Editing a minibinder against a Planctomycetota globin

The target globin: MLPLGQSDSTPTATIFQRLGGAEPFWRIARAFYGRIDKHTDLRPMFPADLEEPIRNQAEFLMQYFGGPQDYSNRKGHPRLRMRHAPYKIGVAERNWWMDTMRLALEDAAIPEPERGEMIKYFEHVATFLINTD

The starting binder, 80 residues long: SEEEALEEFERRLRESKNLEEFVRIVKEFLAERGYDPDSPEVRNMLKNFARLINGGKNALTFKEAVEFFIVMFRYYYYDQ

A model of the two together, with the target as the first chain:
């Protein structure tokens, strides 16, 4: 069972199980960051080397959707770090991020209903990233 | 320990019944750790939480928003 935010009406099989394991999550992360790499407005907000962001995203999504705890195990003991964002993230950036993620899900061939369930999660993430009005 | 403090924080959030209690718990936890509870960053974080429950057709219930916040707080604000 996913540890956070999942509806009791979700089938007992997790999204991770329904998608057949880890590979689809790596496909999503690589597709997303492949598109970020070419996105003139979003690219500056990300590090020069995208491999760590790709790994972080793939492992986090696997864990969130019921897969292995690799992300938490690798990050270790938590420490509070409130970071100041170096870039403004408003509605336009939120929408560009969300459009990029929708395309990444298509590129990764994520089927319904899993695609729709994941889109709902990503819309909340995108809202939570806004740091301007 | 820090892990125990974080787990207690999360427990208090799960027991909160409304936005006012939620906001108080978050601000207390951050203030105890030396962060300004009225900083622009904290105000933005709490505003985004409120957007989760006021988001129209995709709105979360208060309980769902608390669980989502716990995930985001641990992975984006606390774990880095």
């Amino acid at each position: 069972m996913l540890p956070l935010g999942q509806s009791d009406s979700t089938p007992t099989a997790t999204i991770f199980q329904r998608l057949g394991g880890a590979e689809p999550f790596w496909r999503i992360a690589r597709a997303f960051y492949g598109r970020i790499d070419k996105h003139t407005d979003l690219r500056p907000m990300f590090p020069a080397d995208l491999e760590e962001p790709i790994r972080n995203q793939a492992e986090f999504l696997m864990q969130y959707f019921g897969g292995p705890q690799d992300y938490s195990n690798r990050k270790g003991h938590p420490r509070l770090r409130m970071r100041h964002a170096p870039y403004k993230i408003g509605v336009a950036e939120r929408n560009w991020w969300m459009d990029t993620m929708r395309l990444a899900l298509e590129d990764a061939a994520i089927p319904e209903p899993e695609r729709g369930e994941m889109i709902k999660y990503f819309e909340h993430v995108a809202t939570f990233l806004i740091n301007t009005d | 320990s820090e892990e125990e403090a974080l787990e207690e924080f999360e427990r208090r959030l799960r027991e909160s019944k409304n936005l006012e209690e939620f906001v108080r718990i978050v601000k207390e936890f951050l203030a105890e750790r030396g962060y300004d509870p009225d900083s622009p960053e904290v105000r933005n974080m709490l505003k985004n939480f409120a957007r989760l429950i006021n988001g129209g057709k995709n709105a979360l219930t208060f309980k769902e928003a608390v669980e989502f916040f716990i995930v985001m707080f641990r992975y984006y604000y606390y774990d880095q």

The site spans the target's helical face from Tyr121 to Leu129, the tail ending at Asp133, a loop around Leu80 and Met82, and a patch containing Phe60 and Tyr64. All structures and binding changes here are computed, not measured. Each step edits the template, the best binder so far, and is compared with it. Edited residues always belong to the binder.

What follows from changing Tyr35 to Phe and Asn58 to Ser? Tyr35 lies against target Leu80 and Met82 and hydrogen-bonds to their backbone, while Asn58 bonds to target Glu123 and His124. Predicted binding is reduced. Phe35 keeps the packing, but Ser58 only grazes His124. Both positions lose hydrogen bonds, so either could be responsible.

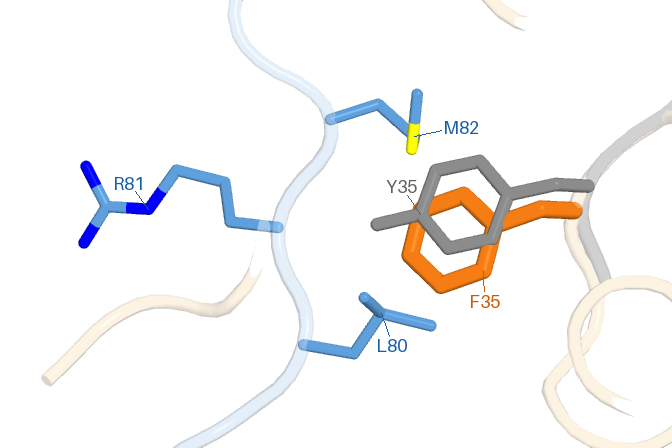
Tyr35 to Phe, with the old side chain gray, the new one orange, and target Leu80, Arg81 and Met82 blue. Each close-up shows one of several predicted models, with close polar atoms joined by dashes; the text counts only contacts that most of the models share.

How does the binder fare with Phe68 to Met and Tyr77 to Glu? In its fourth helix, Phe68 contacts target Tyr121, His124, Val125 and Phe128, and Tyr77 contacts target Met82 and Phe128. Predicted binding is greatly reduced, with no reliable placement of the binder. Removing two rings and introducing a charge probably disrupts a largely nonpolar contact.

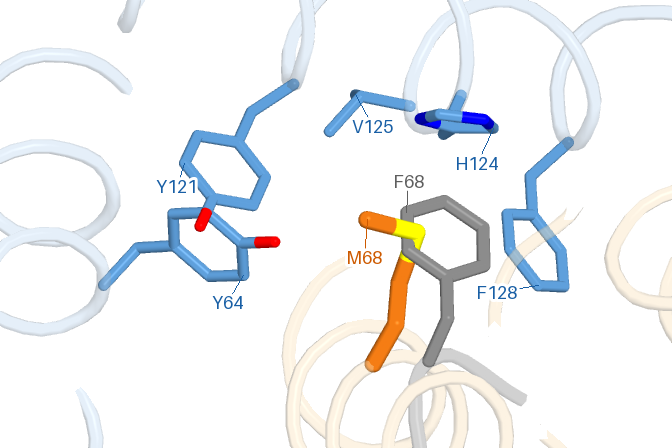
Phe68 to Met beside target Tyr121, His124, Val125 and Phe128.

What about Leu30 to Asn with Phe68 to Lys? Leu30 touches target Leu80, and Phe68 covers the target's helical face. This is a far poorer predicted binder, again without a dependable pose. Both edits put polar groups against nonpolar surfaces, a likely penalty.

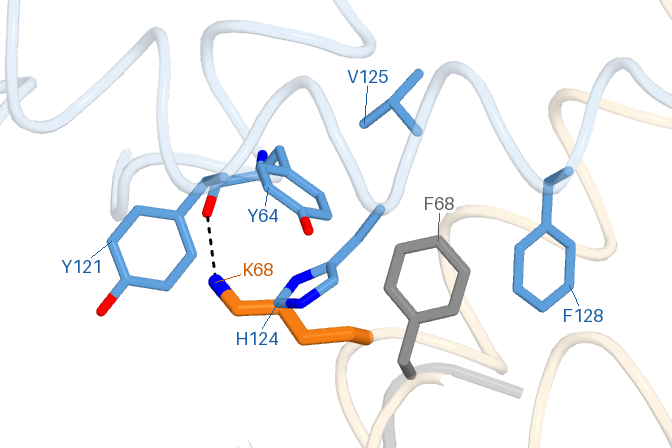
Phe68 to Lys near target Tyr121, Val125 and Phe128.

Suppose the edits are Asn58 to Ser and Tyr75 to Leu? Asn58 bonds to target Glu123 and His124, and Tyr75 rests on target Phe60 and Tyr71. Predicted binding is reduced, and the pose is too uncertain to read. The shorter side chains may fall short of their partners.

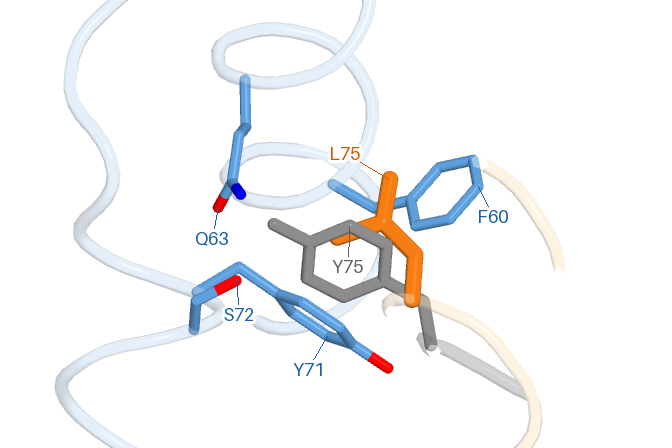
Tyr75 to Leu with target Phe60 and Tyr71.

What do Val71 to Pro and Tyr78 to Ile do? Val71 meets target Phe60 and Tyr64, while Tyr78 lies along target Pro78, Arg79 and Leu80, with a backbone bond to Arg79. Predicted binding is improved, and this becomes the template. Both replacements keep their packing partners, though the backbone bond goes, and binder Tyr75 now reaches target Asn56. Proline often distorts helices, but here the pair may settle the binder's end into a closer fit.

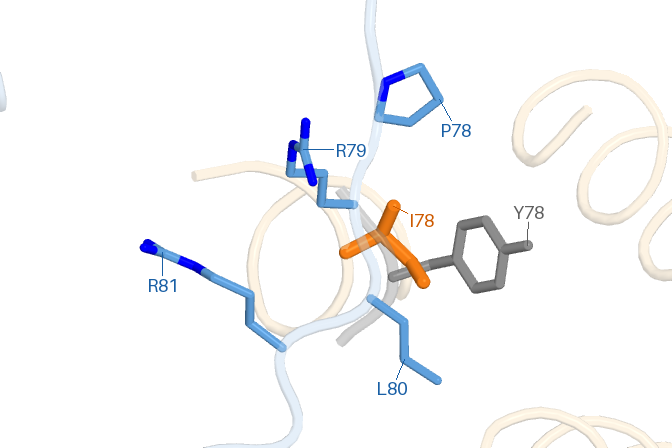
Tyr78 to Ile along target Pro78, Arg79 and Leu80.

Where do Glu41 to Phe and Lys47 to Gln lead? Glu41 hydrogen-bonds to target His84, and Lys47 now only brushes target Asp133. The result is a poorer predicted binder. Phe41 packs against target Met82, Arg83 and His84, while Gln47 finds no lasting partner. The added packing apparently cannot offset the lost bond or the lost positive charge near Asp133.

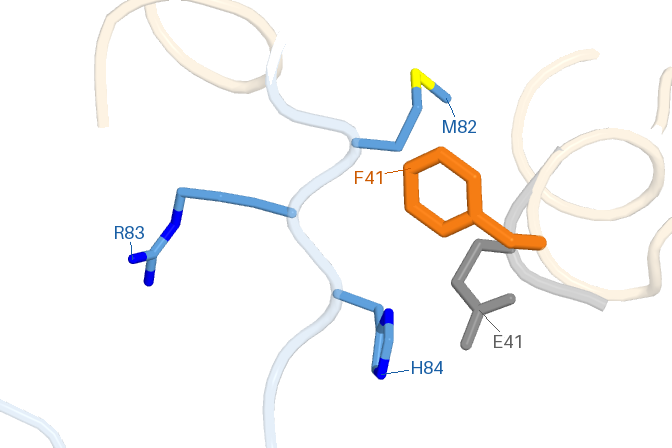
Glu41 to Phe beside target Met82, Arg83 and His84.

What happens when Tyr35 to Phe comes with Asp79 to Asn? Tyr35 bonds to the target loop's backbone, and Asp79 lightly touches target Pro78, Arg79 and Arg81. Predicted binding is reduced. Phe35 packs without bonding, and Asn79 stays marginal. Losing the hydroxyl, or a negative charge beside two arginines, could explain it.

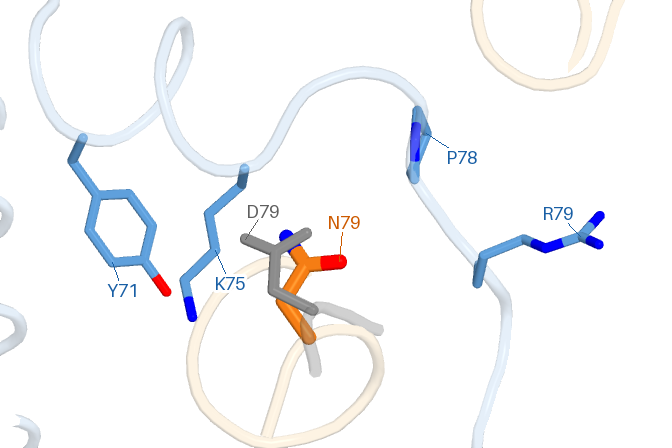
Asp79 to Asn near target Tyr71, Lys75, Pro78 and Arg79.

What is the effect of Leu52 to Ala and Phe68 to Ala? Both touch target His124, and Phe68 also covers target Tyr121, Val125 and Phe128. Predicted binding is sharply reduced, and no convincing complex emerges. Two methyl groups probably leave this shared patch unfilled.

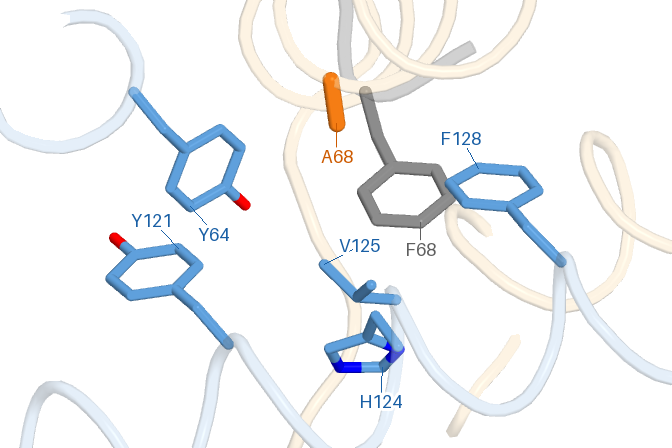
Phe68 to Ala facing target Tyr121, His124, Val125 and Phe128.

How do Tyr35 to Val and Asn58 to Thr compare? Tyr35 packs and bonds at target Leu80 and Met82, as Asn58 now does at target His124. They make a poorer predicted binder. Val35 still touches both partners, but Thr58 hardly reaches its own. The vanished hydrogen bonds are a plausible cause.

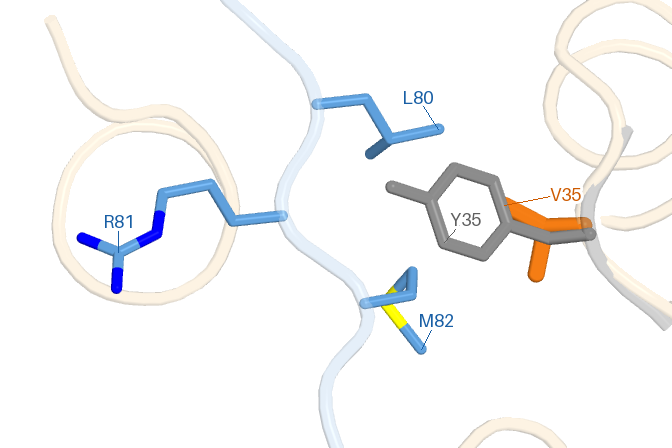
Tyr35 to Val beside target Leu80, Arg81 and Met82.

What comes of Asn44 to Leu and Leu60 to Ser? Asn44 bonds to the backbone of target Ile130 and touches Asn131, while Leu60 leans on target His124. Predicted binding is much reduced, leaving the binder's position uncertain. Leucine's side chain cannot hydrogen-bond and serine offers little packing surface, so each may be mismatched.

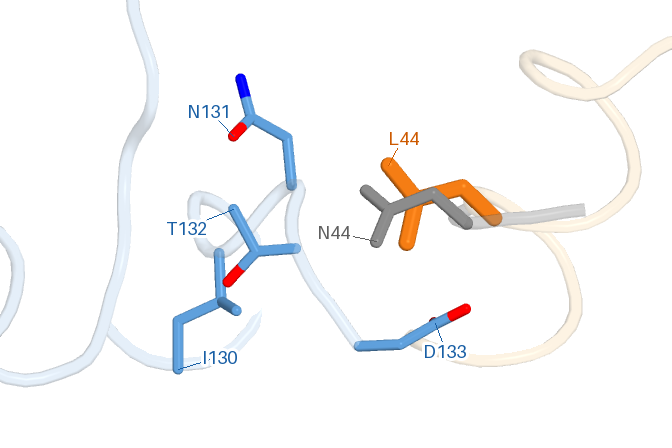
Asn44 to Leu by target residues Ile130 to Asp133.

And Glu2 to Asp with Phe68 to Tyr? Glu2 just skims target Pro78, whereas Phe68 sits against target Tyr121, His124, Val125 and Phe128. This is a much poorer predicted binder. Asp2 touches target Leu80, and Tyr68 keeps Tyr121 and His124 but loses Val125 and Phe128. The added hydroxyl may not fit, displacing the ring, although the edit is not tested alone.

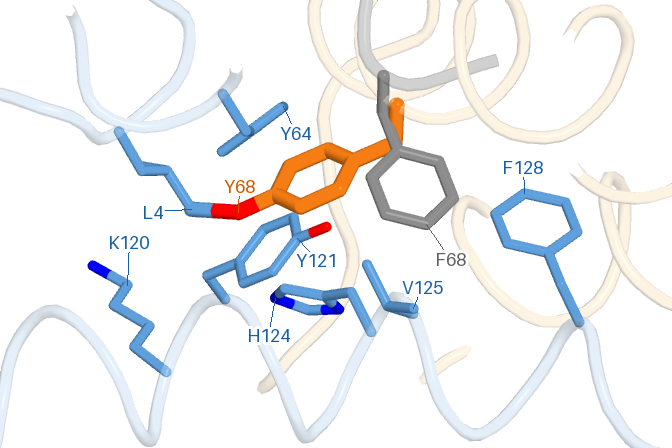
Phe68 to Tyr among target Tyr64, Tyr121, His124, Val125 and Phe128.

What results from Lys57 to Glu and Ile78 to Phe? Lys57 has no stable target partner, and Ile78 lines target Pro78, Arg79 and Leu80. Predicted binding is reduced. Glu57 stays clear and Phe78 keeps the same partners, but binder Glu3, Leu6 and Leu30 lose contact with that loop. The bulkier ring may push them away.

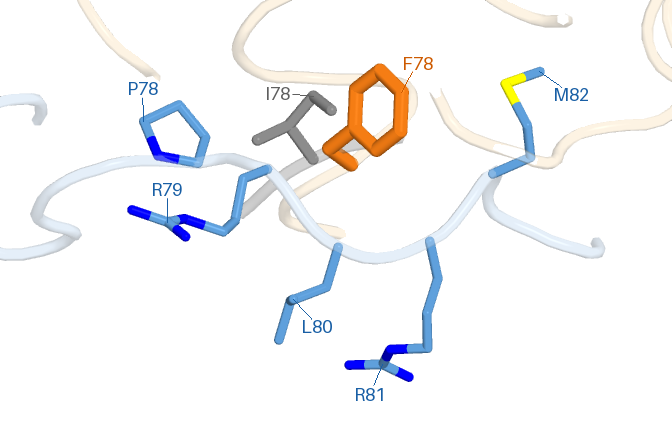
Ile78 to Phe along target Pro78, Arg79 and Leu80.

What if Tyr35 to Phe is paired with Glu41 to Gln? Tyr35 bonds to the backbone of target Leu80 and Met82, and Glu41 to target His84. Predicted binding is essentially unchanged, so the template stays. Phe35 only packs, while Gln41 touches Met82 and bonds to the backbone of target Arg83. Either this compensates, or the tyrosine hydroxyl matters less than earlier steps suggest.

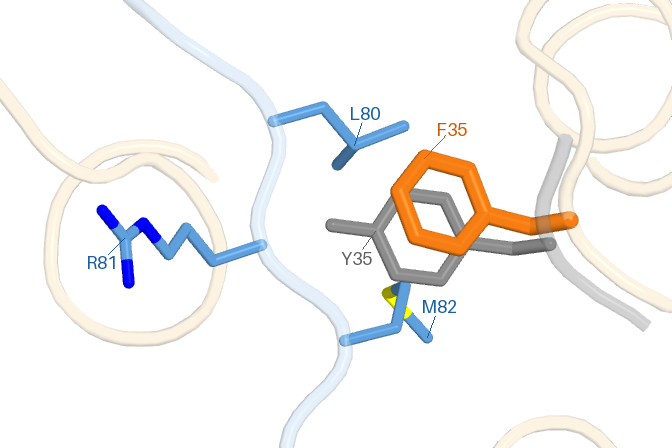
Tyr35 to Phe against target Leu80, Arg81 and Met82.

How do Lys47 to Arg and Tyr76 to Phe turn out? Lys47 scarcely reaches target Asp133, and Tyr76 touches target Leu129. They give a better predicted binder, the new template. Arg47 forms a salt bridge with Asp133 and bonds to the backbone of target Thr132, while Phe76 stays on Leu129. Arginine's reach and multiple donors plausibly suit the tail, though shedding a hydroxyl beside leucine may also help.

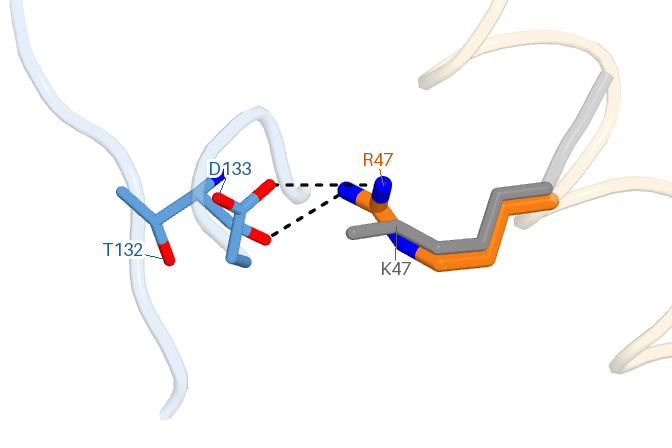
Lys47 to Arg with target Thr132 and Asp133.

What changes with Asn44 to His and Arg51 to Tyr? Asn44 bonds to the backbone of target Ile130, and Arg51 lies on target Thr127. Predicted binding is improved, and both edits join the template. His44 bonds to target Asp133 and the Asn131 backbone, and Tyr51 stays on Thr127. Binder Arg43 now makes the salt bridge to Asp133, while Arg47 adds a bond to the Ile130 backbone. This fuller network may explain the gain.

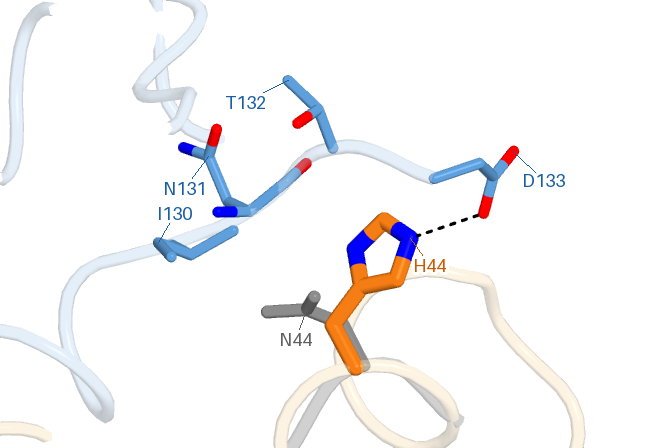
Asn44 to His beside target Ile130, Asn131, Thr132 and Asp133.

Where do Ala31 to Arg and Lys57 to Asp leave the design? Neither original residue consistently touches the target. Predicted binding is about the same, and the template is retained. The replacements also stay clear, which probably makes their charges unimportant here.

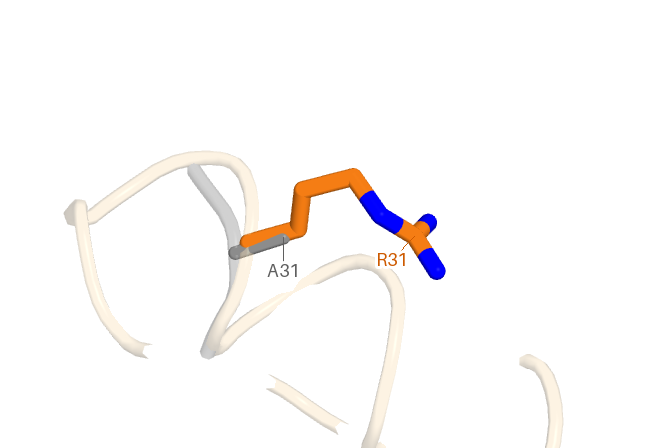
Ala31 to Arg, with no target residue near enough to draw.

What follows Asn48 to Ala and Leu60 to Lys? Asn48 bonds to the backbone of target Phe128 and Ile130, and Leu60 touches target His124. Predicted binding is greatly reduced. Lys60 still meets His124, and Ala48 touches target Thr127 and Phe128 but makes neither bond. Binder Arg47 also loses its backbone partners, suggesting that Asn48 helps position the tail, though the lysine may share the blame.

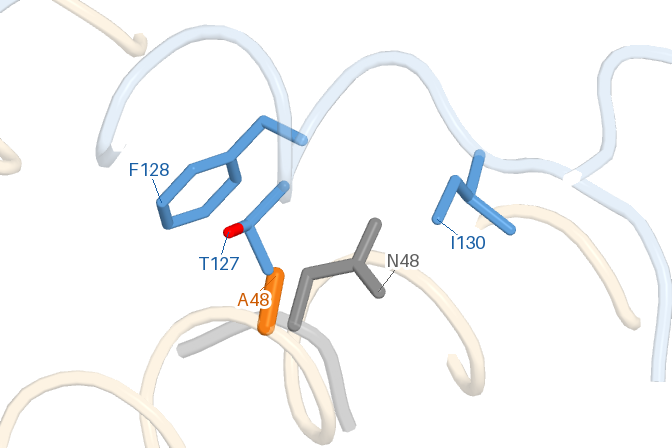
Asn48 to Ala near target Thr127, Phe128 and Ile130.

What do His44 to Asn and Arg47 to Lys do, restoring the starting residues? Together His44 and Arg47 bond to the target's tail from Ile130 to Asp133. The variant is a poorer predicted binder. Asn44 regains its bond to Ile130, but Lys47 only brushes target Thr132, and binder Arg43 loses its salt bridge. With Tyr51 and Phe76 still present, this supports a contribution from the histidine and arginine as a pair.

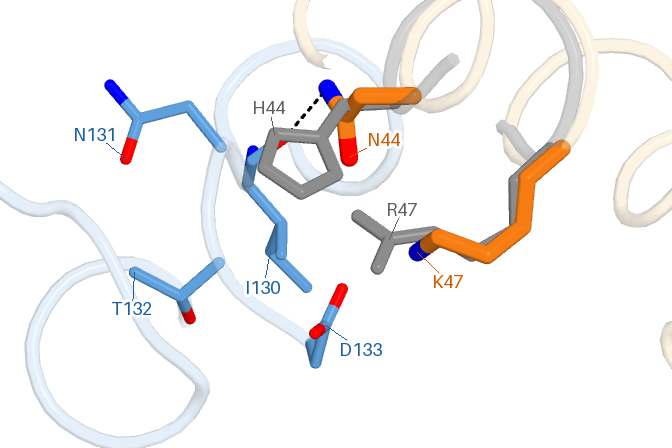
His44 to Asn and Arg47 to Lys by target residues Ile130 to Asp133.

The best design carries Asn44 to His, Lys47 to Arg, Arg51 to Tyr, Val71 to Pro, Tyr76 to Phe and Tyr78 to Ile. It is a far better predicted binder than the start, with a confidently modelled interface.

Its sequence: SEEEALEEFERRLRESKNLEEFVRIVKEFLAERGYDPDSPEVRHMLRNFAYLINGGKNALTFKEAVEFFIPMFRYFYIDQ

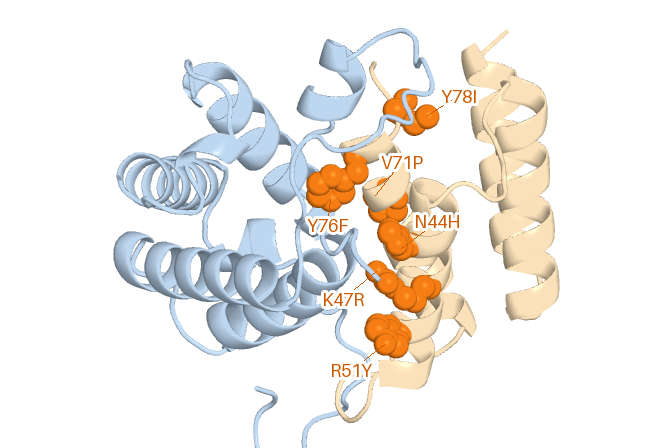
The final complex, with the target pale blue, the binder pale orange and the changed side chains as orange spheres.

The predictions favor nonpolar cover for the target's helical face, centered on binder Phe68 with Leu52 and Leu60 nearby. Every variant replacing Phe68 fares far worse, even with tyrosine. At the target's tail they favor hydrogen-bond donors and positive charge, from binder Arg43, His44, Arg47 and Asn48. The target's Leu80 loop suits binder Leu30, Tyr35 and a compact Ile78, with a polar residue at 41, while target Phe60 suits binder Pro71 and Tyr75. Binder Asn58 is worth keeping beside target His124. Since edits come in pairs, these individual preferences remain inferences. Avoid shrinking or charging the nonpolar contacts, adding bulk at 78, and removing the donors that hold the tail.